An arginine on a loop of the Giardia intestinalis signal recognition particle 19 kDa protein marks this antibody site, which also takes in a helix bearing both nonpolar and polar side chains.

Target: MGKACIIYPRYMDSEASLKDGRRLGLEHSVPRPSLAEIEAAVRKVYPSAQVLADRDKRYPKGAVEAHDLGYLKIDKETIKAAGGKLELLKSLQKHIVEARQEVIDTLKQPEAAKVT

Starting antibody Fv: VH: EVQLVESGGGLVQPGGSLRLSCAASGFTSGYDPMNWVRQAPGKGLEWVGEIIKLNKKITTHYAESVKGRFTISRDDSKNSLYLQMNSLKTEDTAVYYCARMRDIFDTRPRGDPHTYPWGQGTTVTVSS VL: DIVMTQTPLSLSVTPGQPASISCKSSQSVLFPNGKNQLNWVLQKPGQSPQRLIYEASNRFSGVPDRFSGSGSGTDFTLKISRVEAEDVGVYYCMQSLRLPTFGQGTKLEIK

Predicted starting complex, target first:
Amino acid sequence: MGKACIIYPRYMDSEASLKDGRRLGLEHSVPRPSLAEIEAAVRKVYPSAQVLADRDKRYPKGAVEAHDLGYLKIDKETIKAAGGKLELLKSLQKHIVEARQEVIDTLKQPEAAKVT
Amino acid sequence: EVQLVESGGGLVQPGGSLRLSCAASGFTSGYDPMNWVRQAPGKGLEWVGEIIKLNKKITTHYAESVKGRFTISRDDSKNSLYLQMNSLKTEDTAVYYCARMRDIFDTRPRGDPHTYPWGQGTTVTVSS
Amino acid sequence: DIVMTQTPLSLSVTPGQPASISCKSSQSVLFPNGKNQLNWVLQKPGQSPQRLIYEASNRFSGVPDRFSGSGSGTDFTLKISRVEAEDVGVYYCMQSLRLPTFGQGTKLEIK
Repeated sequence: MGKACIIYPRYMDSEASLKDGRRLGLEHSVPRPSLAEIEAAVRKVYPSAQVLADRDKRYPKGAVEAHDLGYLKIDKETIKAAGGKLELLKSLQKHIVEARQEVIDTLKQPEAAKVT
Repeated sequence: EVQLVESGGGLVQPGGSLRLSCAASGFTSGYDPMNWVRQAPGKGLEWVGEIIKLNKKITTHYAESVKGRFTISRDDSKNSLYLQMNSLKTEDTAVYYCARMRDIFDTRPRGDPHTYPWGQGTTVTVSS
Repeated sequence: DIVMTQTPLSLSVTPGQPASISCKSSQSVLFPNGKNQLNWVLQKPGQSPQRLIYEASNRFSGVPDRFSGSGSGTDFTLKISRVEAEDVGVYYCMQSLRLPTFGQGTKLEIK
């Protein structure tokens, strides 16, 4: 992997403050995203991306919980193609929201569910 | 640390309406699934309904016994949860709790009781 | 809905003796991650419900180790190895896999 950019889970975490490392506005964030959700989003949205996961690293500031461990390294060509780091994060967040919504939809009673 | 305080309970006649409030402290996201649970006098716990907000989309679910009569809503600017109860029946008499019952996406410390707070309850009496 | 059935509905125990409560679900409460979405809740007299056990067998922080949960799929058990006076109340099992549902409750009393 050439030059890379580091993505921490807290960058898009609606429960993190901006001071503690959140990078997206709350309307573009999700509560407590996991590294696995972010990795799945990158591989789905940017299938040509070079991605390395480090599951033991922690964000430099503040207390770290288990869901908040690790980071992804993503090649800078993918960042550039996304329109920058912020736009990449928004695309990943959108995918995570969609994936989570599918889980929520499975909680409905069978007679209430409709596929459209 | 999340704390939940219910209010708005009282005496109401059958067919009447009442709105319960649940004030939450410590919530920072629009995602936290929130629930209403009730307990009739001398009876067990009964789940009433759930509201889930993911980003801007709101999903609600209700127990069959209250569907069509009860509506759950939330106001994130006030960090509050509401239960609008219409067409009340005597069998709706209960203590009503707001609570976080589950962590759908496994995002919070499971063994910490603060992950699943309960309010103290507010009493609704439906009687002539 | 997933129906939760508790037995017994009432239990009277001499202090220091063990107690056991059964909970059966009408469907499996096992989530694909291998964790049973089965919880135990205690309501002491005059109090709000409090959590005891999550994922069938894990105690919440602050719950004494005399409480233990076991079981899988549809059959679950809560055990108290040595009942104390502070353990009186109503015990509920509750599934959180789907729309939450509670068992009928088991009232524990001291003889």

Every structure here is predicted, and each outcome is computed from the modelled interface, not measured. Numbering runs sequentially along each chain, and binder residues are marked VH or VL. Each mutant is made from and compared with the incumbent, the best design so far. Initially, CDR-H2 lies against the target helix around Ile104, while CDR-H3 reaches both that helix and the loop arginine, Arg32.

What does VH N55H do in CDR-H2?

Prediction: It scores above the starting design. The asparagine rests against target Val97. Histidine keeps that contact, meets target Glu27 and hydrogen-bonds to its backbone, probably because the larger polar ring can reach both residues. The edit is carried forward.

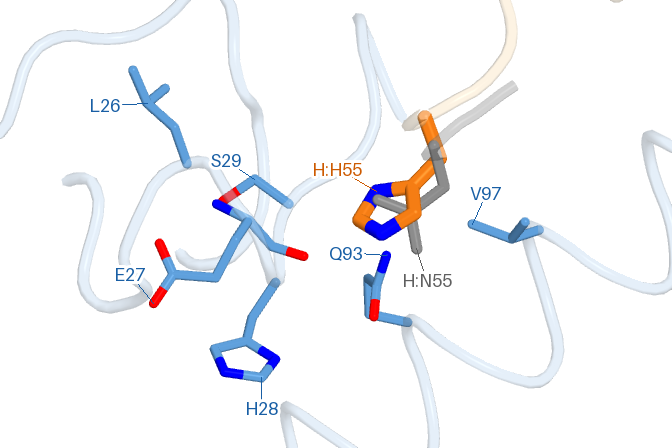
VH N55H, with the old side chain gray, the new one orange and target residues, including Glu27 and Val97, blue. Here and below, any dashes link polar atoms that lie close in one sampled model; a bond that most other predictions lack is treated as absent in the text.

How does VH H114Y fare in CDR-H3?

Prediction: It scores about level with the incumbent. Neither ring touches the target steadily. The pose shifts, giving VH Asp32 a salt bridge to target Arg32, but VH Thr107 loses its contacts with that arginine and VH His55 its backbone hydrogen bond. These changes may cancel, and the incumbent stands.

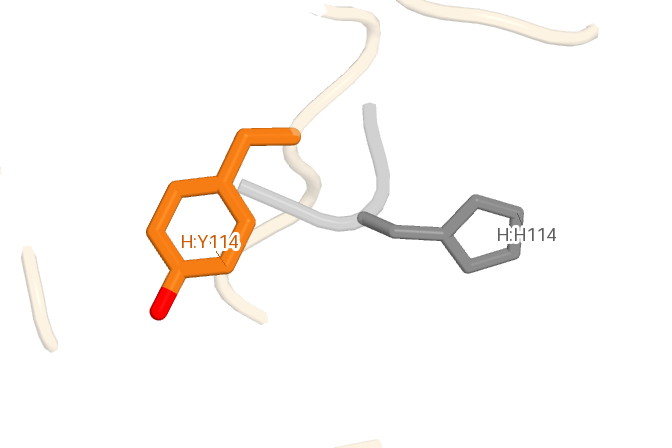
VH H114Y, with no target residue near enough to draw.

What follows from VH M101E, also in CDR-H3?

Prediction: A large gain. Neither methionine nor glutamate makes steady target contact, but the pose shifts and salt bridges appear elsewhere: VH Asp32 and VH Asp103 pair with target Arg32, and VH Glu50 with target Lys108. Meanwhile VH Leu54 leaves target Val97 and Ile104, and VH His55 stops packing against target Glu27. The benefit seems indirect, with charge pairing outweighing lost packing, though the contacts do not show why the pose moves. This mutant becomes the incumbent.

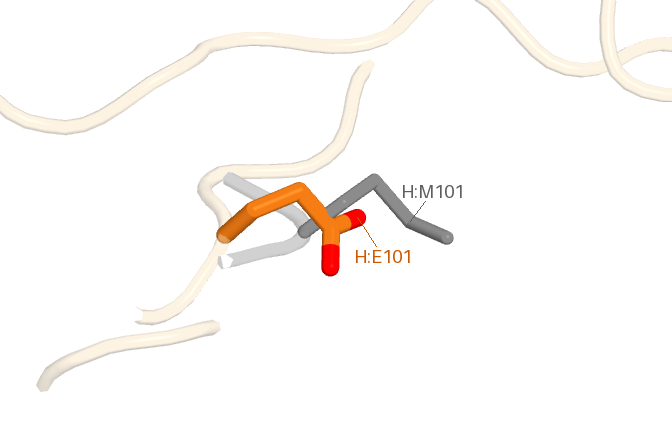
VH M101E, with the old binder laid onto the new pose and no target residue close enough to show.

Does VL F31M in CDR-L1 matter?

Prediction: The result is essentially unchanged. Phenylalanine lies against target Val103 and Leu107, whereas the slimmer methionine only grazes them. The contacts do not explain why this costs so little. Phenylalanine stays.

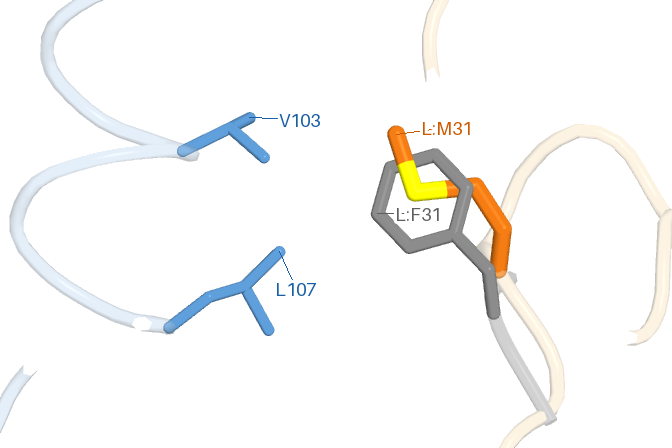
VL F31M beside target Val103 and Leu107.

What happens with VH K57R in CDR-H2?

Prediction: Neither a gain nor a loss. Arginine keeps lysine's contact with target Gln101 and adds a salt bridge to target Asp105. Elsewhere, VH Asp106 stops packing against target Arg32, which may offset the new pairing. The edit is dropped.

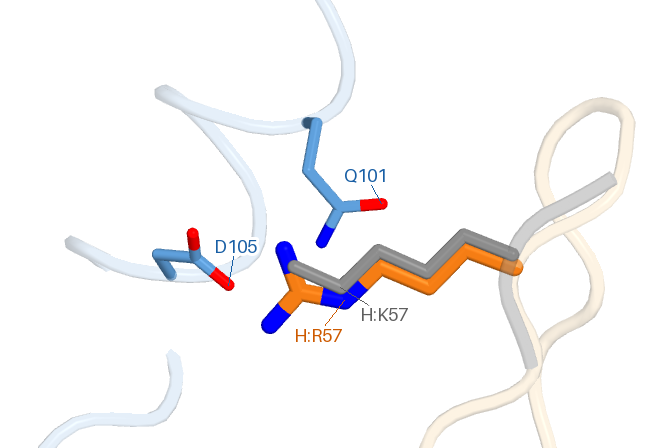
VH K57R beside target Gln101 and Asp105.

How does VL L99W in CDR-L3 compare?

Prediction: It roughly ties with the incumbent. Leucine touches target Lys108, and the broader tryptophan reaches target Pro110 too. However, VH Arg100 now sits near target Arg32, and repulsion may counter the added packing. Leucine is retained.

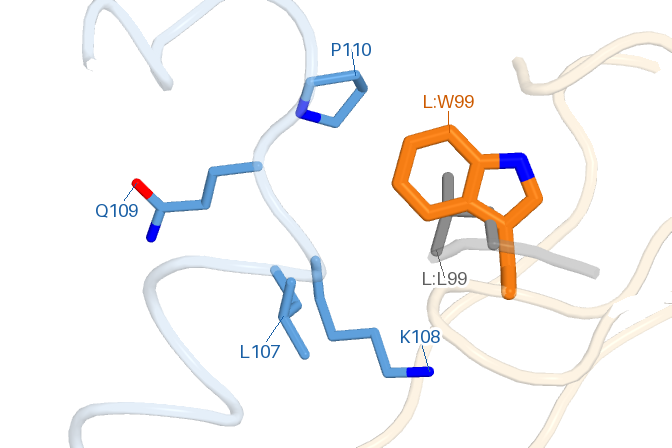
VL L99W near target Lys108 and Pro110.

What about VH K57S?

Prediction: The modelled complex is about as stable as before. Serine trades lysine's packing against target Gln101 for a hydrogen bond, and VH Leu54 regains target Ile104. Since lysine, arginine and serine score alike, neither length nor positive charge appears essential here. Lysine remains.

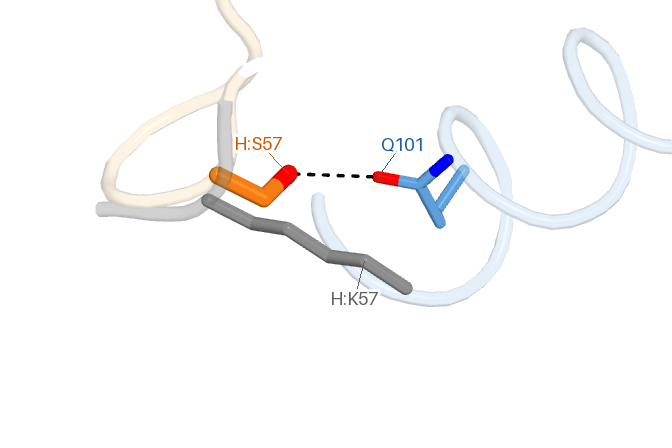
VH K57S next to target Gln101.

Where does VL Q27Y in CDR-L1 leave the design?

Prediction: About where it stands. Glutamine only brushes target Glu111, and tyrosine finds no steady partner, so there seems little at stake at this edge. The edit is set aside.

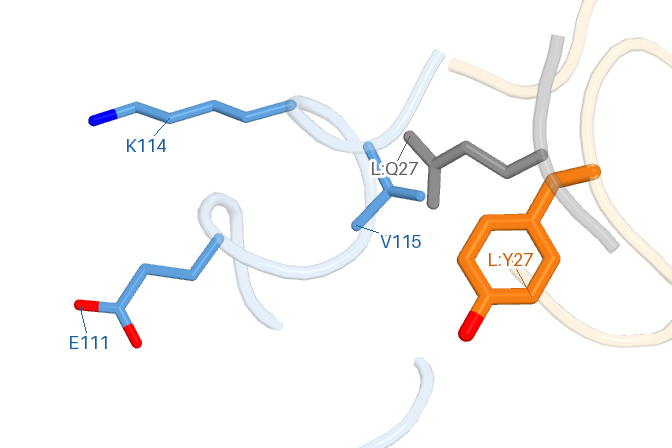
VL Q27Y with target Glu111, Lys114 and Val115.

What is the effect of VH D106S in CDR-H3?

Prediction: No appreciable change. Aspartate both touches target Arg32 and forms a salt bridge with it; neutral serine keeps only the touch. VH Asp32 and VH Asp103 may already supply enough negative charge. The incumbent holds.

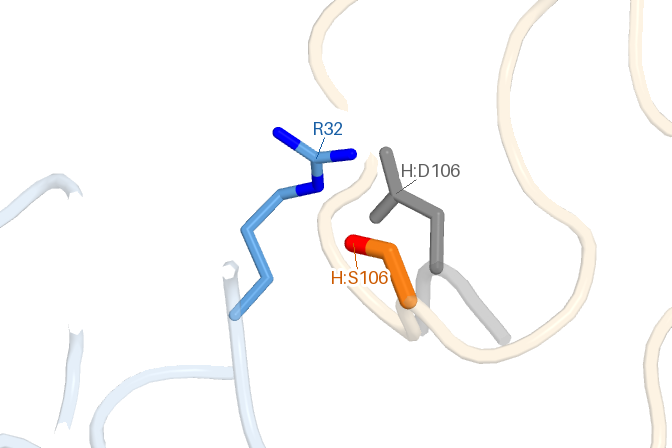
VH D106S beside target Arg32.

How does VH R108Y, in the same loop, score?

Prediction: On a par with the incumbent. The binder's arginine touches target His67 and, despite their shared charge, target Arg32. Tyrosine removes that repulsion and lies against target Glu65 and His67, but the lost Arg32 packing may balance the relief. Arginine stays.

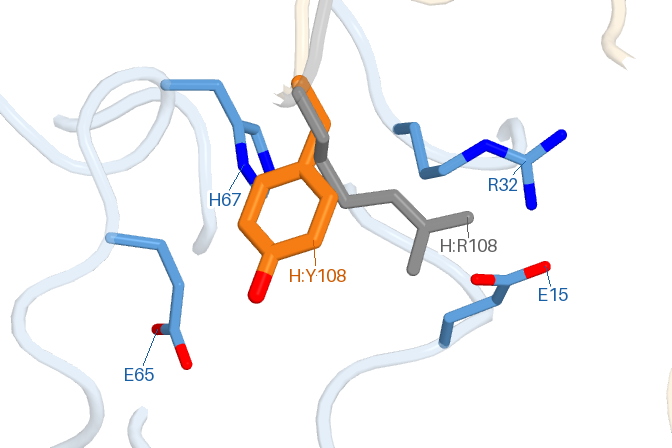
VH R108Y among target Glu15, Arg32, Glu65 and His67.

Does VH Y31F in CDR-H1 make a difference?

Prediction: Hardly any. Both rings rest on target Pro31, suggesting that this contact does not need the hydroxyl. Tyrosine is kept.

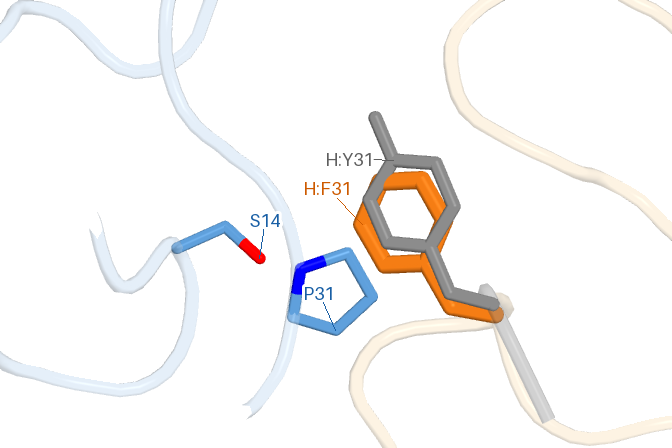
VH Y31F near target Ser14 and Pro31.

What comes of VH L54N in CDR-H2?

Prediction: The edit is expected to stabilize the complex. In the incumbent, leucine leans on target Arg100 and Gln101. Asparagine instead hydrogen-bonds to target Gln101 and the backbone of target Val97, while touching target Ile104. An amide can donate and accept hydrogen bonds, so it probably suits this partly polar stretch better than a hydrocarbon does. The edit joins the incumbent.

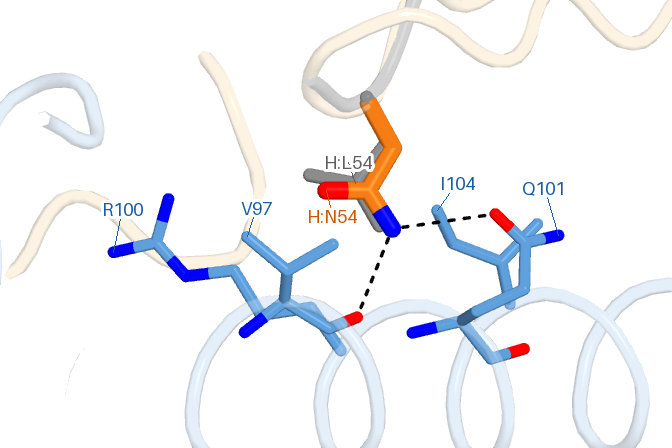
VH L54N with target Val97, Arg100, Gln101 and Ile104.

How does VL L97Y fare in CDR-L3?

Prediction: It scores much like the incumbent. Either side chain sits against target Leu107, and in the mutant VL Arg98 gains a hydrogen bond to that residue's backbone. Why this brings no predicted gain is unclear. Leucine remains.

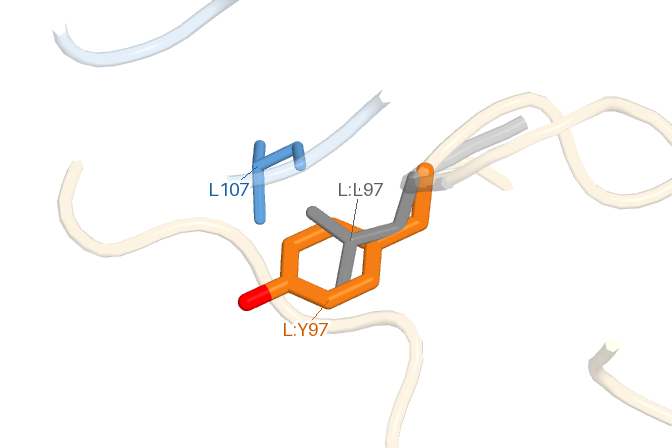
VL L97Y beside target Leu107.

What does VH D103Q do in CDR-H3?

Prediction: The outcome is roughly neutral. Aspartate's salt bridge to target Arg32 is lost, but glutamine lies along that arginine and hydrogen-bonds to the backbone of target Pro31, plausibly an even trade. The edit is not adopted.

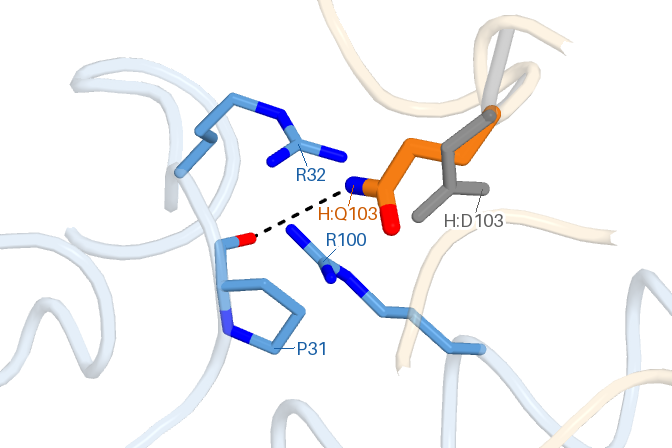
VH D103Q with target Pro31, Arg32 and Arg100.

Which design is best overall?

The one combining VH N55H, M101E and L54N, whose predicted interface is confident and scores far above the start.

Its sequence: VH: EVQLVESGGGLVQPGGSLRLSCAASGFTSGYDPMNWVRQAPGKGLEWVGEIIKNHKKITTHYAESVKGRFTISRDDSKNSLYLQMNSLKTEDTAVYYCARERDIFDTRPRGDPHTYPWGQGTTVTVSS VL: DIVMTQTPLSLSVTPGQPASISCKSSQSVLFPNGKNQLNWVLQKPGQSPQRLIYEASNRFSGVPDRFSGSGSGTDFTLKISRVEAEDVGVYYCMQSLRLPTFGQGTKLEIK

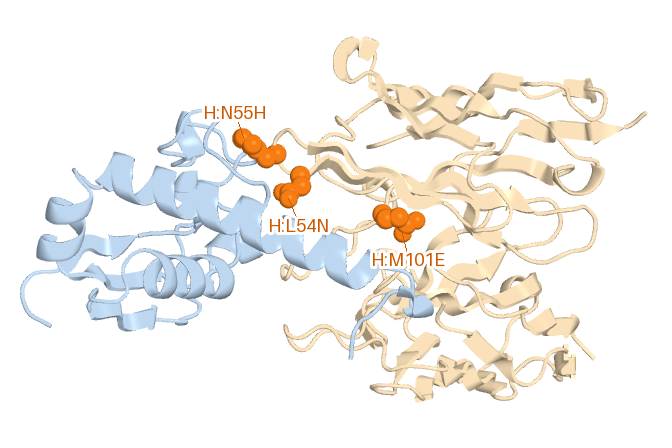
The final complex, target pale blue and binder pale orange, with side chains that differ from the start as orange spheres.

What does this target want from a binder?

The predictions favor acidic partners for its basic residues: VH Asp32, Asp103 and Asp106 around target Arg32, and VH Glu50 at target Lys108. Either VH Asp103 or VH Asp106 can singly give way to the neutral polar residue tried. Glutamate at VH 101 appears to promote this arrangement without steady target contact.

Along the helix, they favor hydrogen-bonding side chains near target Val97 and Gln101, namely VH Asn54 and His55. Nonpolar side chains cover target Val103, Ile104 and Leu107, supplied by VH Ile52 and Phe105 and by VL Phe31 and Leu97. An aromatic ring at VH 31 covers target Pro31.

No mutant scores clearly below its incumbent, so warnings are modest: avoid reverting the retained edits, and do not count on bigger rings in VL or an extra salt bridge from VH 57 for a predicted gain.